Minibinder substitutions against a cyanobacterial coiled coil

A helical protein surface poses a mixed chemical problem: nonpolar side chains lie among charged ones, and a binder has to cover the former while accommodating the latter. The target here was a coiled coil domain-containing protein from Cyanophyceae, and the binder was a helical miniprotein of 89 residues.

Target sequence: MSAQLEYVRQLEEKITTTKTTLEKLKAERQATLLAAQHEEIENLEKYLDQANVDMQGLSAAAGDAWEELKEALEKLMSDISSRLKRLSGD

Starting binder: SLEEELEELLELQKQMEKLYEAFLELSKVVQEILIEEYIKTGSEEILEEIKEFREQVIKIIKLFFKQFEEIREKIEEVEEEIEEEKEKS

This is the structural model for those sequences.
Amino acid sequence: MSAQLEYVRQLEEKITTTKTTLEKLKAERQATLLAAQHEEIENLEKYLDQANVDMQGLSAAAGDAWEELKEALEKLMSDISSRLKRLSGD
Amino acid sequence: SLEEELEELLELQKQMEKLYEAFLELSKVVQEILIEEYIKTGSEEILEEIKEFREQVIKIIKLFFKQFEEIREKIEEVEEEIEEEKEKS
């Protein structure tokens, strides 16, 4: 119980720090975008949002959800770190 | 004690909610960066990365909801045990 709570607190801090770093990187890489490109970005964001899944169907899974969640978040953070290295190399 | 266990579960629930919100905020920023790269480059490889990232995010959202359900069920169990103990005394 307390080990899980401590891990969750540390992971939340790491995620928040990573978000702040990425916001800084995004601001530094601001591209000059034409008005037409702004509309295309908005349309792509709408397309990605339409992939929203009905969350009520998720309740059927049984098992140890914490370990699966932990592994998935660790993979996410590792993948973001790889992307961050690639982005800063450009 | 049962009361201490309940307090720990409620704190865990609160921290998991904070983690979920932080995850959503991070995911939004990562997606925005990838979309900007796609717009700049027209690269189908970047579009595929966006699709893969979105699938990863959806999987994690599903796992968060499973975790929230398990925590709520445990809280209810402890609350019932506390109520039963009060009736015995």

All structures and binding changes described here were predicted by computation, not observed in experiments.

Trial 1. I39V, in the binder's first helix, was predicted to be helpful and was kept. The starting design could not be placed reliably on the target, whereas the variant settled with Val39 against target Gln37, Glu40 and Ile41. The smaller branched side chain may have fitted better, though there were no earlier contacts to compare.

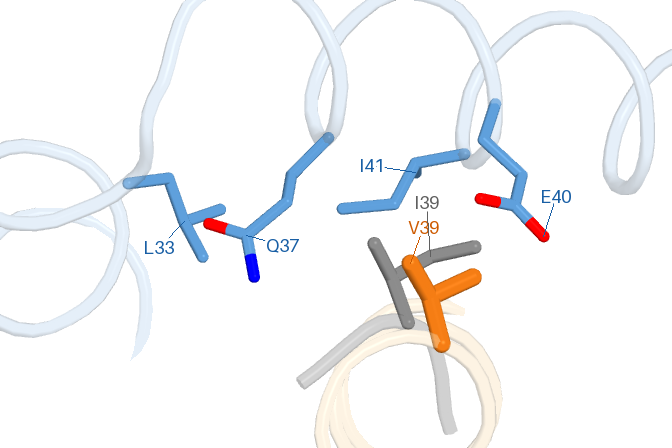
The I39V site near target Leu33, Gln37, Glu40 and Ile41, with the old side chain gray, the new one orange and target residues blue. Each close-up shows one of several predicted models, with close polar atoms joined by dashes; the description keeps to bonds found in a majority of the models.

Trial 2. F64W, in the second helix, brought a large predicted loss and was dropped. Binder Phe64 had rested on target Leu69 and Leu73; with tryptophan, no dependable complex emerged. The larger indole ring probably did not fit against these leucines.

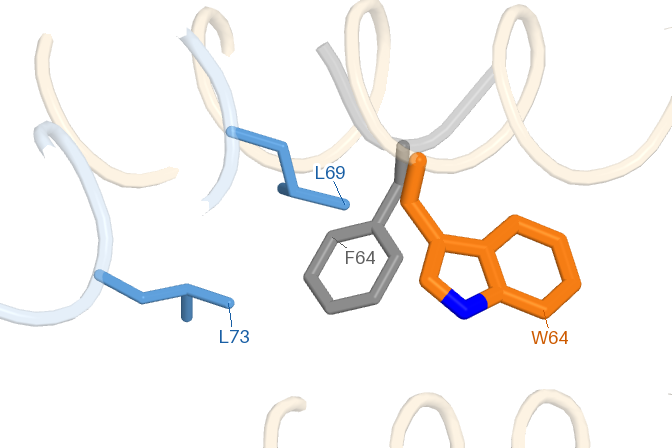
F64W beside target Leu69 and Leu73.

Trial 3. I35R with F64I was far inferior by the score to the best design so far. Binder Ile35, in the first helix, had met target Ile41, Leu44 and Leu48, while Phe64 covered its leucine pair. The variant's placement was uncertain. A charge in one nonpolar patch, the loss of a ring from the other, or both could have been responsible.

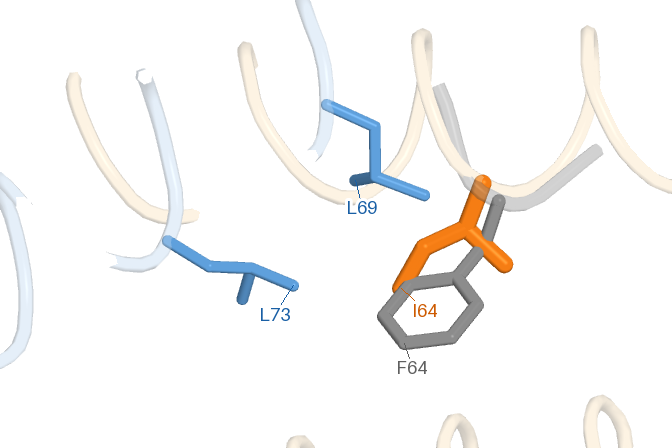
F64I with target Leu69 and Leu73.

Trial 4. E36Q gave a predicted gain and was carried forward. This first-helix position touched target Leu33 and Ile41 both before and after, and a neutral amide plausibly suited those nonpolar neighbors better than a carboxylate. Elsewhere, binder Glu49 gained a salt bridge to target Arg83, while binder Glu8 and Phe53 left target Met1 and Arg83, respectively.

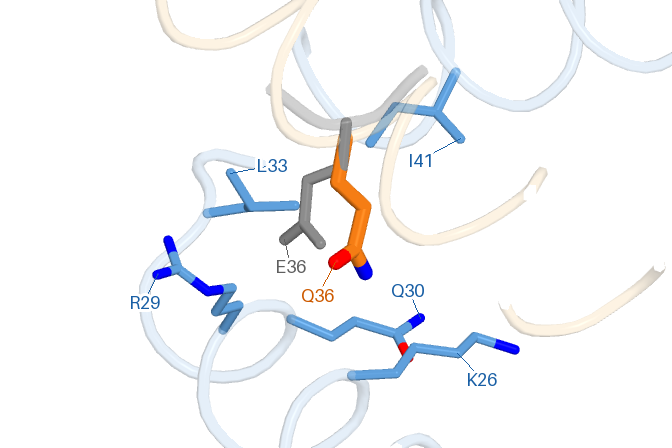
E36Q among target Lys26, Arg29, Gln30, Leu33 and Ile41.

Trial 5. V29M and K66Y together were predicted to be very harmful. In the first helix, Met29 retained valine's contacts with target Leu22 and Glu23 and added Lys19. In the second, Tyr66 lay against target Ser59, Ala60 and Ala65, but lacked lysine's salt bridge to target Glu68 and hydrogen bond to the Ala61 backbone. Those polar losses, or crowding by methionine, may have outweighed the added packing.

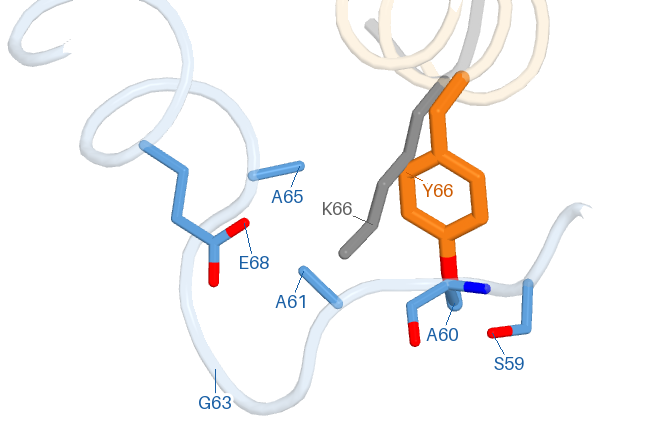
K66Y near target Ser59, Ala60, Ala61, Ala65 and Glu68.

Trial 6. Y38F produced a large predicted loss. Tyr38, in the first helix, had leaned on target Leu44, but phenylalanine held no lasting contact. Binder Ile35 also lost target Leu44 and Glu45, amid other rearrangements. Only a hydroxyl had been removed, and the contacts did not explain why it mattered so much.

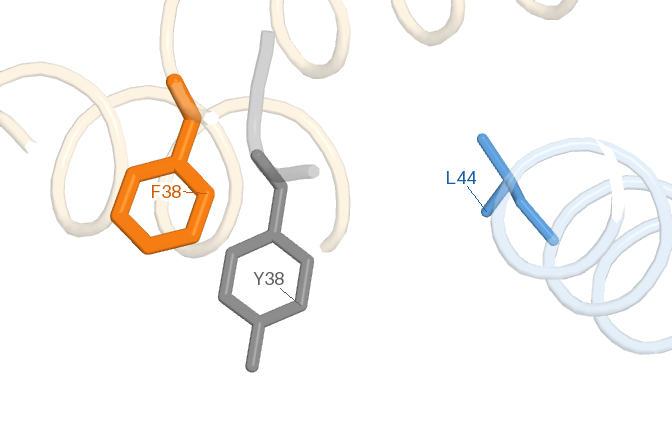
Y38F next to target Leu44.

Trial 7. E32Q with the reversion Q36E left the score about level and was not adopted. In the first helix, Gln32 replaced a salt bridge to target Lys26 with a hydrogen bond and removed a like-charge encounter with target Glu45. Binder Glu36 kept target Leu33 but lost Ile41. In effect a negative charge had moved one helical turn, and the consequences may have cancelled.

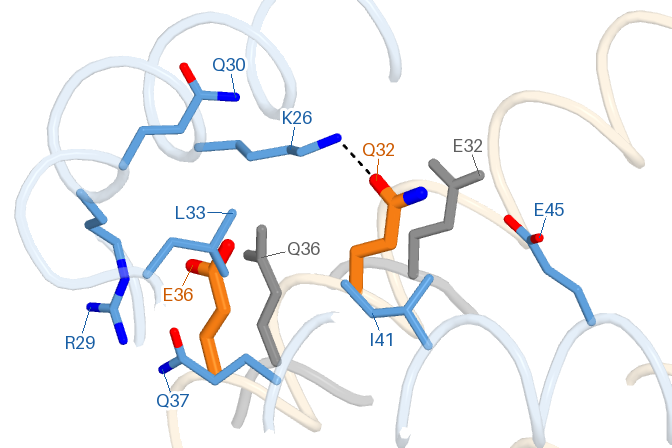
Q36E and E32Q with target Lys26, Leu33, Ile41 and Glu45.

Trial 8. L12Q plus E25K, both in the first helix, was far inferior by the score. Leu12 had nestled among target Met1, Gln4 and Leu5, and binder Glu25 had paired with target Lys19. Neither replacement kept a stable contact. The binder shifted, and its Glu11 lost a salt bridge to target Arg9. Either the lost nonpolar anchor or the charge reversal could have started the shift.

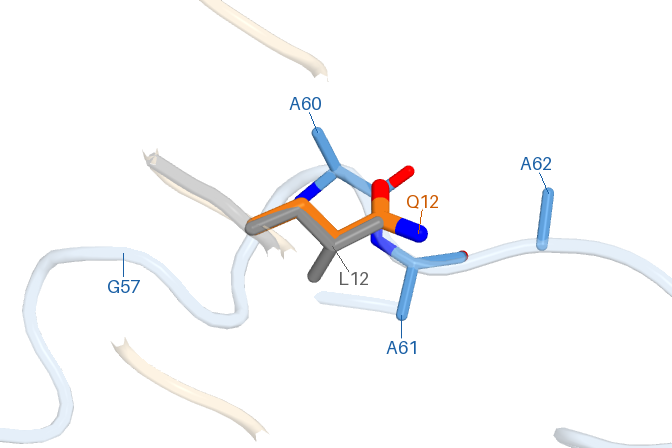
L12Q, with the old binder laid onto the new pose, near target Gly57, Ala60, Ala61 and Ala62.

Trial 9. A large predicted loss followed F23L with I35N. Along the first helix, Phe23 had covered target Leu73 and Leu76, and Ile35 had engaged target Ile41, Leu44, Glu45 and Leu48. The variant had no well-defined binding mode. As in trial 3, a polar residue at binder position 35 was a suspect, but so was the removal of an aromatic ring.

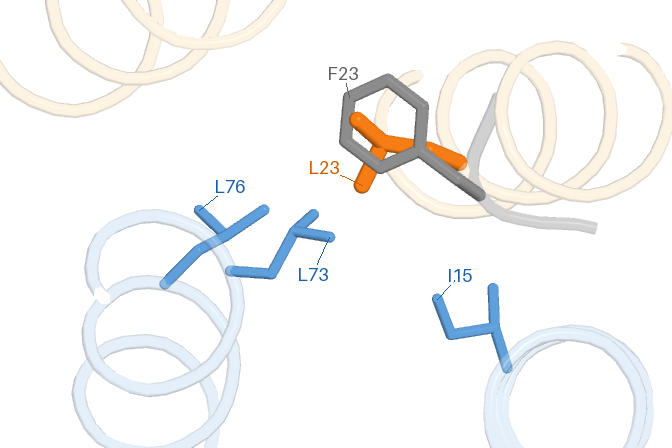
F23L beside target Ile15, Leu73 and Leu76.

Trial 10. Q31R with K40M was superior by the score, and both first-helix substitutions were kept. Gln31 had only grazed target Asp49; arginine formed a salt bridge with it and lay along target Leu48. Binder Lys40 had sat near the similarly charged target Arg29, whereas methionine packed against Arg29 and Leu33. Both changes appeared to improve the charge match, though neither was tested alone.

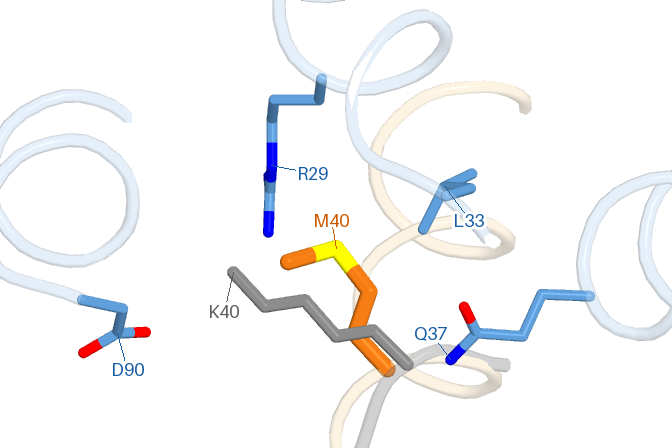
K40M near target Arg29, Leu33, Gln37 and Asp90.

Trial 11. V29A and E37I, in the first helix, were predicted to be strongly harmful as a pair. Ala29 held target Leu22 but lost Glu23, while Ile37 touched target Leu87 just as glutamate had. Binder Ile35 also lost target Glu45. Thinner packing may have contributed, but these modest changes hardly explained so large an effect.

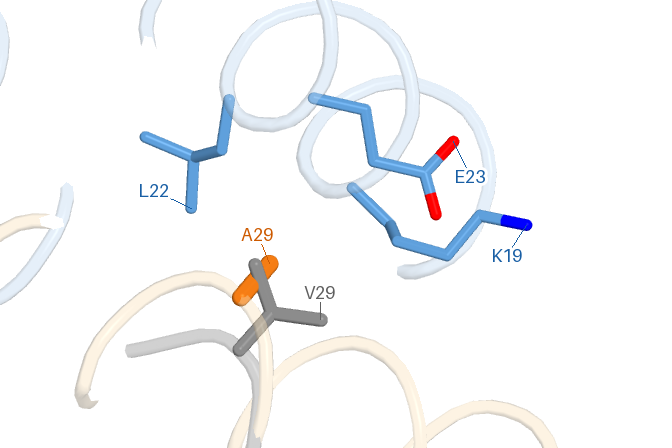
V29A with target Lys19, Leu22 and Glu23.

Trial 12. K62N, in the second helix, was predicted to be harmless but was not retained. Lysine had rested on Leu58 in a target loop, and asparagine merely brushed that residue and Asp54. Binder Phe65 lost target Leu58, and binder Lys66 lost its salt bridge to target Glu68, suggesting that this bridge alone did not account for trial 5.

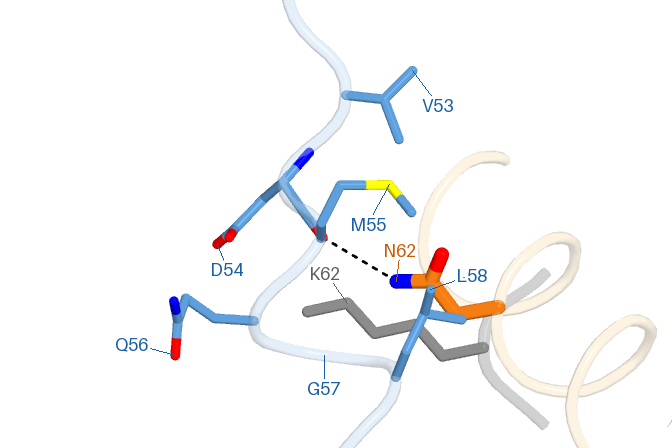
K62N alongside target residues Val53 through Leu58.

Trial 13. L63A made essentially no predicted difference, and leucine stayed. Alanine still reached target Glu68 and Leu69 from the second helix, and binder Val29 picked up target Lys19. The full bulk of leucine appeared unnecessary here.

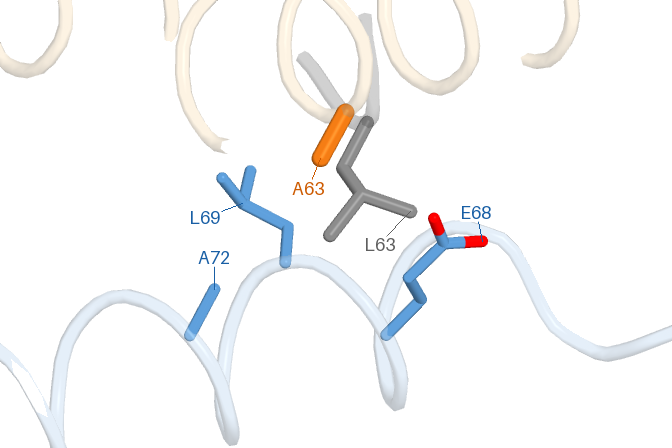
L63A near target Glu68, Leu69 and Ala72.

Trial 14. L26E combined with E49Q caused a large predicted loss. In the first helix, Leu26 had been surrounded by target Ile15, Thr18, Lys19, Met77 and Ile80; in the second, Glu49 had formed salt bridges with target Arg83 and Arg86. The variant could not be positioned with confidence. Burying a carboxylate is usually costly, but neutralizing the arginines' partner could also have mattered.

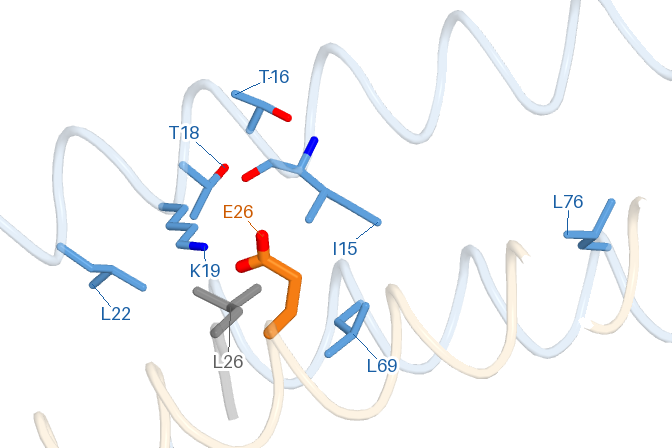
L26E among target Ile15, Thr18, Lys19, Leu22 and Leu76.

Trial 15. K18E with L63F was far inferior by the score. Binder Lys18, in the first helix, had made only glancing contact with target Glu12, while Leu63 adjoined target Glu68 and Leu69. No reliable arrangement remained. Glutamate may have repelled Glu12, or a position that tolerated alanine may have lacked room for a ring.

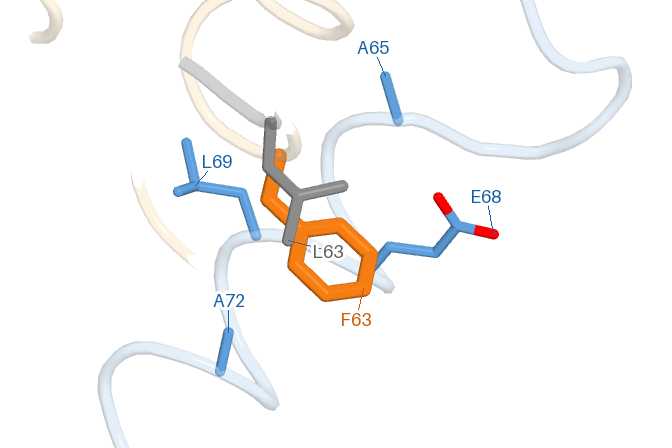
L63F, with the variant laid onto the earlier design's pose, near target Ala65, Glu68, Leu69 and Ala72.

Trial 16. L9Q with E25K was predicted to be neutral and was not carried forward. Position 9 of the first helix had no persistent contact with either side chain. Binder Lys25 gave up the salt bridge to target Lys19 and scarcely reached it. This tolerance pointed to L12Q as the likelier cause in trial 8, although the parent designs differed.

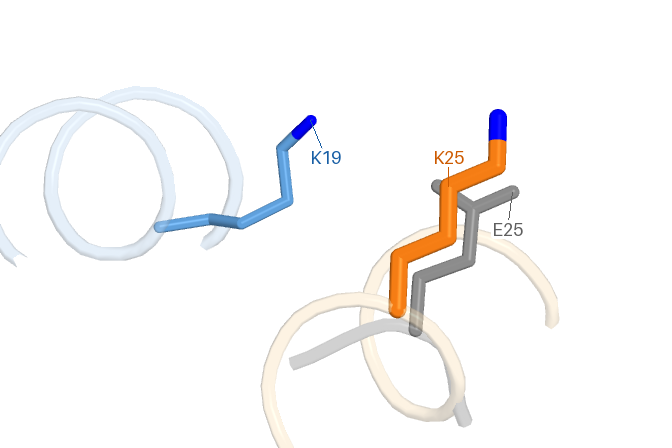
E25K beside target Lys19.

Trial 17. I33V and K51F together yielded a predicted gain and were kept. In the first helix, Val33 retained target Leu22 and Lys26, lost Leu25, and made a backbone hydrogen bond to target Arg29. In the second, Lys51 had lacked a steady partner, whereas phenylalanine met target Tyr47 and Leu48. Binder Ile35 lost its own contact with Leu48. The new aromatic packing and the hydrogen bond were both plausible contributors.

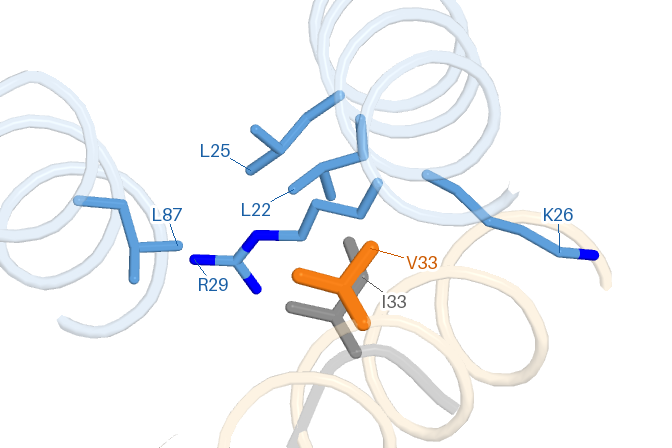
I33V with target Leu22, Leu25, Lys26, Arg29 and Leu87.

The design from trial 17 was the best overall, carrying Q31R, I33V, E36Q, I39V, K40M and K51F. It was far superior to the start by the score, and its interface was predicted with confidence.

Final binder: SLEEELEELLELQKQMEKLYEAFLELSKVVREVLIQEYVMTGSEEILEEIFEFREQVIKIIKLFFKQFEEIREKIEEVEEEIEEEKEKS

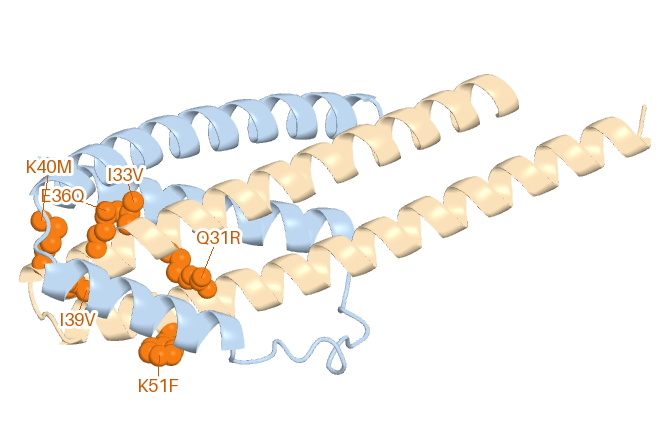
The whole final complex, with the target pale blue, the binder pale orange and side chains that differ from the start as orange spheres.

The predictions favored a long nonpolar face spread over both binder helices. Binder Phe23 and Phe64 covered the target's Leu69, Leu73 and Leu76; Leu26 sat among target Ile15, Met77 and Ile80; Ile35 and Tyr38 met target Leu44; and Leu12 held the target's amino terminus. Single substitutions supported phenylalanine over tryptophan at binder position 64, tyrosine over phenylalanine at 38, valine at 39 and neutral glutamine at 36. Paired substitutions supported binder Arg31 facing target Asp49 together with uncharged Met40 beside target Arg29, and compact Val33 together with aromatic Phe51.

The predictions disfavored polar replacements at binder positions 12, 26 and 35, resizing Val29, and enlarging Leu63, although each was tried only alongside another substitution. Binder positions 9, 25 and 62 tolerated the changes of trials 12 and 16. Overall, the computed preference was for closely fitted nonpolar side chains, bordered by residues that complemented the target's nearby charges or carried none.